Researcher: A phenylalanine in a loop marks the site on our target, an ATP-binding cassette domain-containing protein from Gammaproteobacteria. The binder is a 63-residue minibinder.

Target sequence: MRSDIECCARLAGVGKRLGNRWIFRDVDAELPAGEVTAVIGASGSGKTTILRLINGLYAPDEGSVKVLGEPVPDHDQYAFRRNIGYAVQGAGLFPHMTVAENITKLAKLEGWPHERIAKRLDDLLELTDLAKELKTRFPYELSGGQQHRVSLCRALMLEPQVLLLDEPFSAIDAITRREIQDAFRVLQQQLQISAVLVTHDIQEAARLAQYLLVLAEGAVVQKGPTQAVLDDPEPTFLKNLVSTAS

Starting binder: MIDKKELKELEEEINNYADYTSSNGSKTIEPSFLEILKTYLDVYVYIDENGRQRYKLLPYKDR

Modeller: Every structure here, and every gain, loss or lack of effect, is a computed estimate rather than a measurement. All changes are to the binder. Each variant is built on and compared with the best design so far, the template.

Researcher: Take phenylalanine 33 to methionine and glutamate 35 to tyrosine, in the second helix. Phe33 rests on target Phe94. Glu35 forms a salt bridge with target Arg52, hydrogen-bonds to Tyr86 and lies against Leu57 and Val88. Could you tell me whether affinity improves?

Modeller: No, predicted affinity drops, so the template stays. Met33 meets target Phe94 and Pro95, while Tyr35 keeps only Arg52, hydrogen-bonding to it. Losing the charge pair may be the cost, though neither change is isolated.

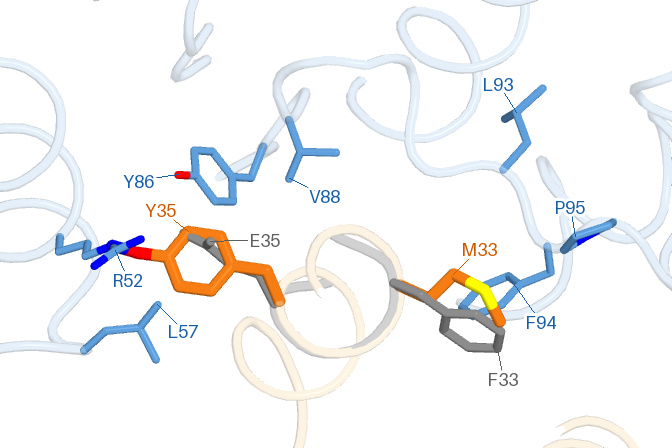
Glutamate 35 to tyrosine and phenylalanine 33 to methionine near target Arg52 and Phe94, with old side chains gray, new ones orange and target residues blue. Each close-up shows one of several predicted models, with close polar atoms joined by dashes; a bond that most other predictions lack is treated as absent in the text.

Researcher: Loop residue Asp3 touches target Leu109, with a hydrogen bond between their backbones. Tyr40, in the second helix, contacts target Arg81 and Leu106 and hydrogen-bonds to the backbone of Ile84 and Tyr86. Do aspartate 3 to valine and tyrosine 40 to threonine damage the interface?

Modeller: Yes, binding is expected to suffer. Val3 keeps the backbone bond but loses the packing, and Thr40 meets only target Tyr78. Threonine is probably too short to reach the strand that tyrosine's hydroxyl finds.

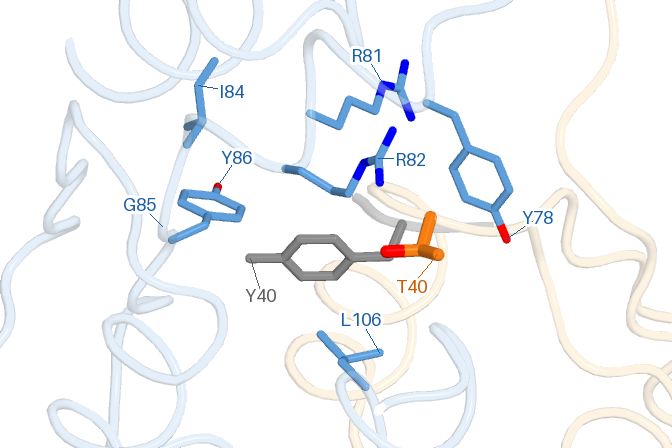
Tyrosine 40 to threonine, with target Tyr78, Ile84 and Tyr86.

Researcher: In the first helix, Leu7 leans on target Leu109, and Glu13 forms a salt bridge with target Lys105. Is binding impaired by leucine 7 to isoleucine and glutamate 13 to valine?

Modeller: Yes, severely, according to the prediction. No reliable bound arrangement emerges, so contacts cannot explain it. Valine removes the charge, and both replacements are beta-branched, which may strain the helix.

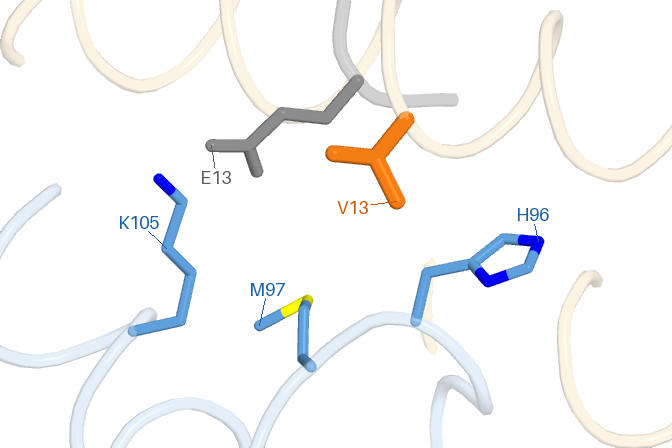
Glutamate 13 to valine, near target His96, Met97 and Lys105.

Researcher: Lys38, in the second helix, makes a backbone hydrogen bond to target Arg81. Loop residue Tyr60 sits against target Gln77, Tyr78 and Arg81. How would binding shift with lysine 38 to glutamate and tyrosine 60 to asparagine?

Modeller: It is predicted to weaken. Glu38 loses that bond and only grazes target Leu57. Asn60 still meets target Gln77 and Tyr78, and hydrogen-bonds to Arg81. The missing ring may matter, as may repulsion, since binder Glu35 now lies near target Asp166.

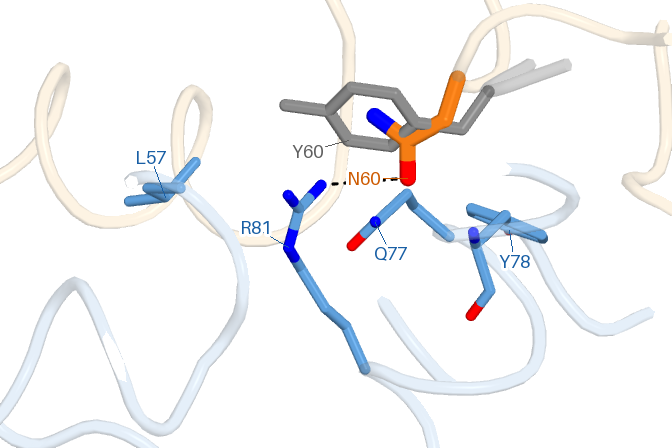
Tyrosine 60 to asparagine, beside target Gln77, Tyr78 and Arg81.

Researcher: Glu6, in the first helix, lies against target Lys108 and Leu109, while loop residue Lys61 brushes target Asp76. Explain briefly how glutamate 6 to aspartate and lysine 61 to arginine affect binding.

Modeller: They erode computed binding. Asp6 hardly reaches its partners, Arg61 only skims target Asp76, Gln77 and Tyr78, and binder Tyr40 comes off target Arg81. The shorter acid plausibly gives up packing that arginine does not replace.

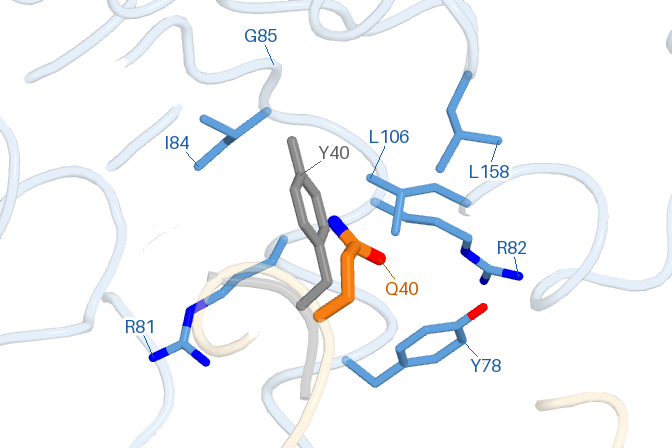
Tyrosine 40 to glutamine, a separate change, among target Arg81, Ile84 and Leu106.

Researcher: That variant actually follows another on the same template: glutamate 35 to threonine with tyrosine 40 to glutamine. These replace the partners of target Arg52 and of the Ile84 and Tyr86 backbone. Does affinity improve?

Modeller: No, modelled affinity drops. Thr35 keeps only target Val88, and Gln40 only target Leu106. Both are polar, but apparently lack the reach or geometry for the original bonds. Neither this pair nor the aspartate and arginine pair is carried forward.

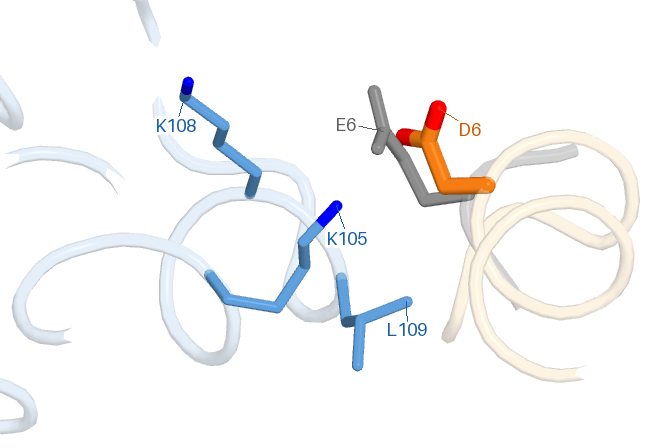
Glutamate 6 to aspartate, beside target Lys105, Lys108 and Leu109.

Researcher: With Glu35 paired to target Arg52 and Lys61 just reaching target Asp76, would glutamate 35 to phenylalanine and lysine 61 to histidine damage the interface?

Modeller: Yes, predicted binding suffers. Phe35 covers target Arg52, Leu57, Tyr86 and Val88 without the salt bridge or hydrogen bond, and His61 remains marginal. Binder Tyr40 also loses its bonds to the target strand. Covering the same surface seems a poor substitute for matching its polar groups.

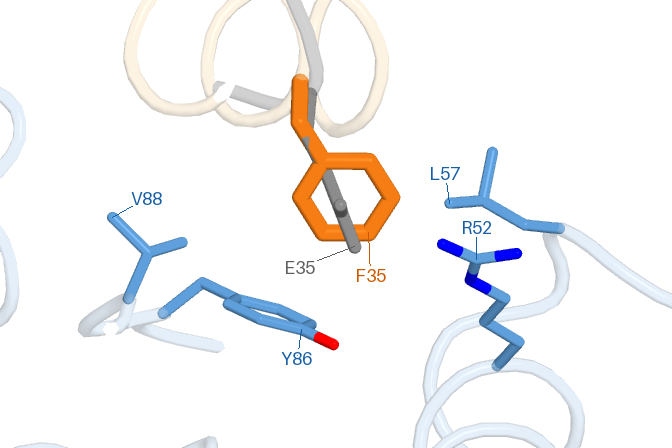
Glutamate 35 to phenylalanine, among target Arg52, Leu57, Tyr86 and Val88.

Researcher: Is binding impaired by leucine 7 to asparagine and glutamate 35 to proline? The old residues engage target Leu109 and the patch around Arg52, respectively.

Modeller: Yes, it is predicted to be greatly impaired, and the binder cannot be placed with confidence. From chemistry alone, asparagine is a poor partner for leucine, while proline removes the charge and may distort the second helix.

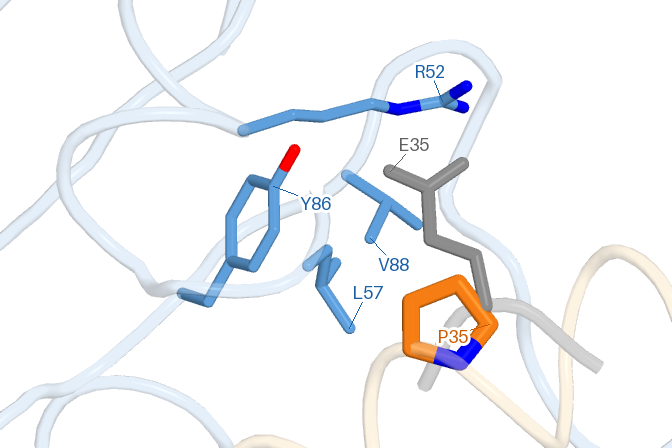
Glutamate 35 to proline, with target Arg52 and Tyr86.

Researcher: Along the first helix, Leu10 touches target Lys105, and Tyr17 rests on target Pro95 and His96. How would binding shift with leucine 10 to tyrosine and tyrosine 17 to phenylalanine?

Modeller: It is expected to weaken sharply. Tyr10 keeps target Lys105 and adds Leu109, and Phe17 retains its neighbours. Binder Tyr40 gains target Arg82, while binder Glu35 loses target Leu57. These modest differences do not explain so large a fall.

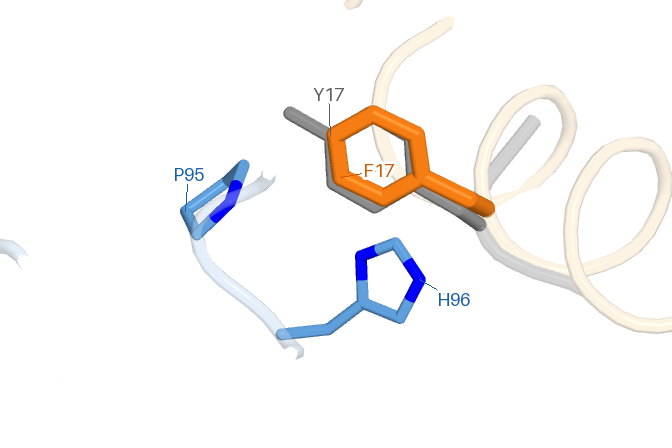
Tyrosine 17 to phenylalanine, beside target Pro95 and His96.

Researcher: Consider glutamate 35 to tryptophan, at the salt bridge to target Arg52, and aspartate 62 to tyrosine, where the binder's tail grazes target Asp76. What happens to binding?

Modeller: Computed binding erodes badly. Trp35 lies against the same residues as glutamate without its polar bonds, and Tyr62 still only grazes. Binder Tyr40 loses target Arg81 and its bond to Tyr86, so the bulky ring may also disturb nearby contacts.

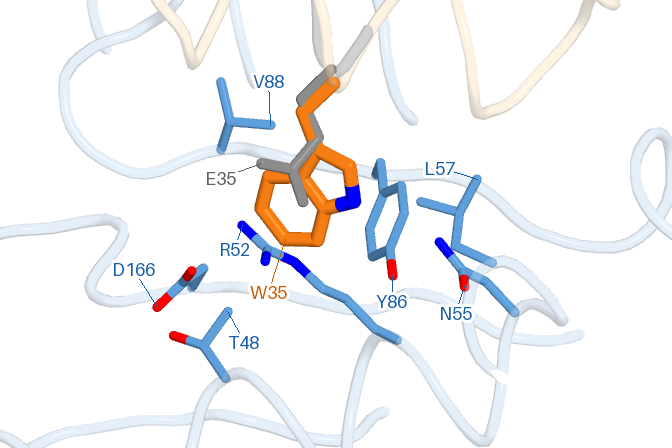
Glutamate 35 to tryptophan, among target Arg52, Leu57, Tyr86 and Val88.

Researcher: Ile2, in the opening loop, contacts target Tyr78 and Leu109, and Phe33 sits on target Phe94. Could you tell me whether isoleucine 2 to methionine and phenylalanine 33 to threonine improve affinity?

Modeller: Yes, predicted affinity improves, and this becomes the template. Met2 keeps only target Leu109. Thr33 still touches target Phe94 and adds a hydrogen bond to the Leu93 backbone. Binder Lys61 gains a backbone bond with target Gln77 and binder Asp62 meets target Tyr78, although binder Glu13 loses its salt bridge and Tyr40 its contact with target Arg81. A small hydroxyl side chain may suit the target's loop backbone, but the credit cannot be divided.

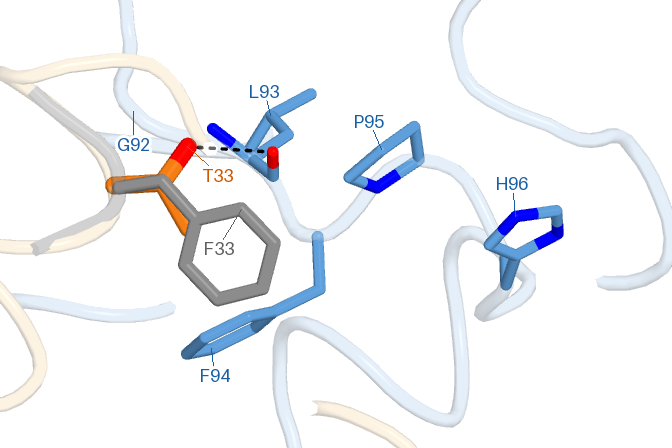
Phenylalanine 33 to threonine, near target Gly92, Leu93 and Phe94.

Researcher: In this template, Met1 lightly touches target Tyr78, Leu109 and Glu110, and Lys38 skims target Leu57 and Arg81. Do methionine 1 to tyrosine and lysine 38 to aspartate damage the interface?

Modeller: Yes, modelled binding suffers. Binder Tyr1 and Met2 settle on target Tyr78, and Asp38 makes a backbone bond to target Arg81. However, the binder's tail loses its backbone bonds to target Gln77 and Tyr78, along with Asp62's packing. The binder's ends may compete for that tyrosine.

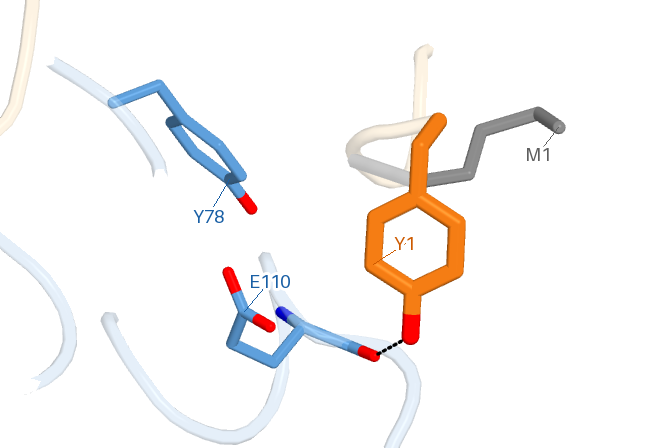
Methionine 1 to tyrosine, with target Tyr78 and Glu110.

Researcher: Thr33 bonds to the backbone of target Leu93, and both it and Leu37, a helical turn away, touch target Phe94. Is binding impaired by threonine 33 to leucine and leucine 37 to methionine?

Modeller: Yes, the prediction has it impaired. Both keep target Phe94, Leu33 adds target Gly92, and binder Ser32 gains a bond to target Gly90. But leucine has no hydroxyl for target Leu93, and the tail's backbone bonds disappear again. Those losses probably outweigh the gains.

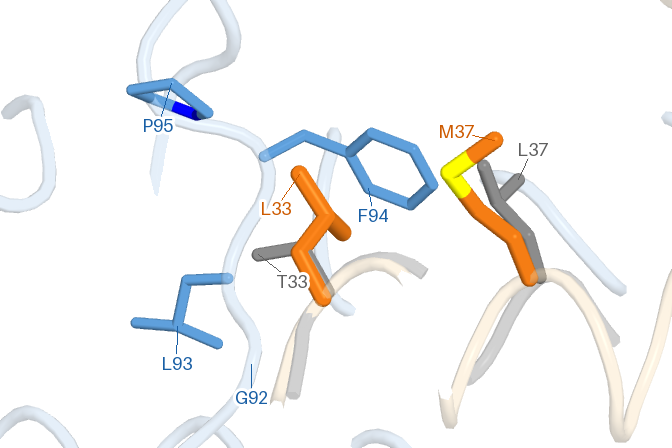
Threonine 33 to leucine and leucine 37 to methionine, around target Leu93 and Phe94.

Researcher: Glu35 still bonds to target Arg52 and Tyr86, and Tyr40 to the target strand's backbone. How would binding shift with glutamate 35 to threonine and tyrosine 40 to isoleucine?

Modeller: It is predicted to weaken greatly. Thr35 touches target Tyr86 and Val88, and Ile40 touches target Leu106, but their polar bonds are gone. Binder Thr39 and Lys61 lose backbone bonds too. Packing alone appears insufficient to seat this helix.

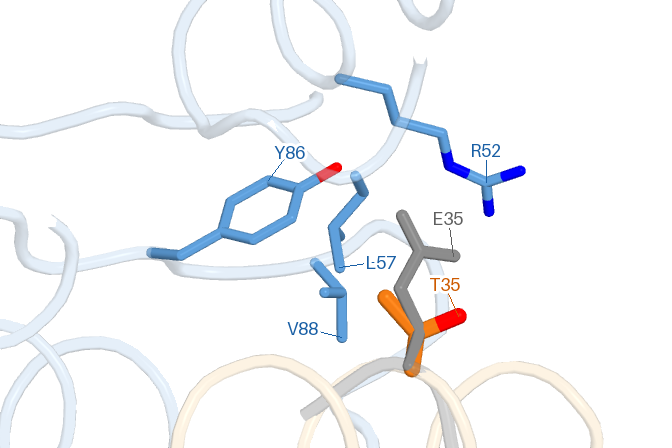
Glutamate 35 to threonine, near target Arg52, Tyr86 and Val88.

Researcher: Here Glu6 forms a salt bridge with target Lys105 and lies against Lys108 and Leu109, while Glu13 brushes target Met97 and Lys105. Explain briefly what glutamate 6 to isoleucine and glutamate 13 to proline do.

Modeller: They erode expected binding severely. Ile6 keeps the packing without the salt bridge, and Pro13 meets target His96. Binder Asp3 and Leu7 both leave target Leu109, suggesting that proline may bend the first helix, though the lost charge could also contribute.

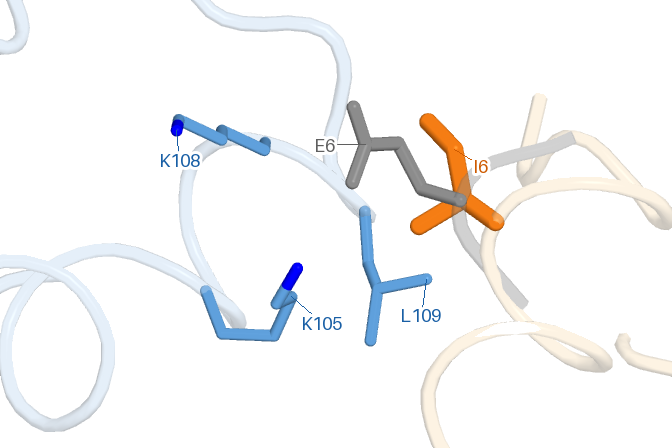
Glutamate 6 to isoleucine, beside target Lys105, Lys108 and Leu109.

Researcher: Neither Ile29, in a loop, nor Leu34, in the second helix, has a lasting contact with the target. Do isoleucine 29 to phenylalanine and leucine 34 to methionine improve affinity?

Modeller: Yes, computed affinity improves, and both enter the template. Phe29 lies against target Phe94, Pro95 and His96, while Met34 stays uninvolved in the interface. Binder Met2 regains target Tyr78, binder Glu13 recovers its salt bridge, and binder Thr33 adds target Gly92. An aromatic side chain plausibly suits this ring-rich loop, although methionine could help indirectly.

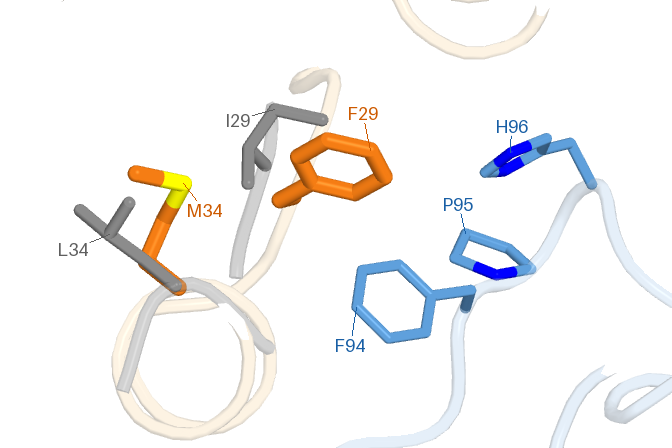
Isoleucine 29 to phenylalanine and leucine 34 to methionine, with target Phe94, Pro95 and His96.

Researcher: Which design is best overall?

Modeller: That template, carrying Met2, Phe29, Thr33 and Met34. It is predicted to bind far better than the start, with a confidently modelled interface.

Final binder: MMDKKELKELEEEINNYADYTSSNGSKTFEPSTMEILKTYLDVYVYIDENGRQRYKLLPYKDR

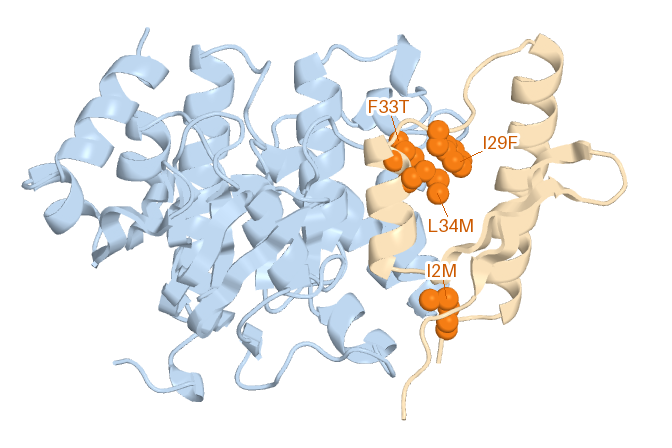
The whole final complex, with the target pale blue, the binder pale orange and side chains that differ from the start as orange spheres.

Researcher: What does this target want from a binder?

Modeller: The predictions favor glutamate at binder position 35, pairing with target Arg52 and Tyr86, and tyrosine at 40, reaching the backbone of target Ile84 and Tyr86. Around target Phe94, they favor an aromatic ring at 29 and a small hydrogen-bonding side chain at 33. They also favor an intact first helix, with leucines at 7 and 10 and glutamates at 6 and 13 along target Lys105 to Leu109, and a tail lying against target Gln77 and Tyr78.

They argue against neutral replacements at 35, shorter side chains at 40, acids at 38 and prolines in the helices. Since the changes come in pairs, each single-position preference remains an inference.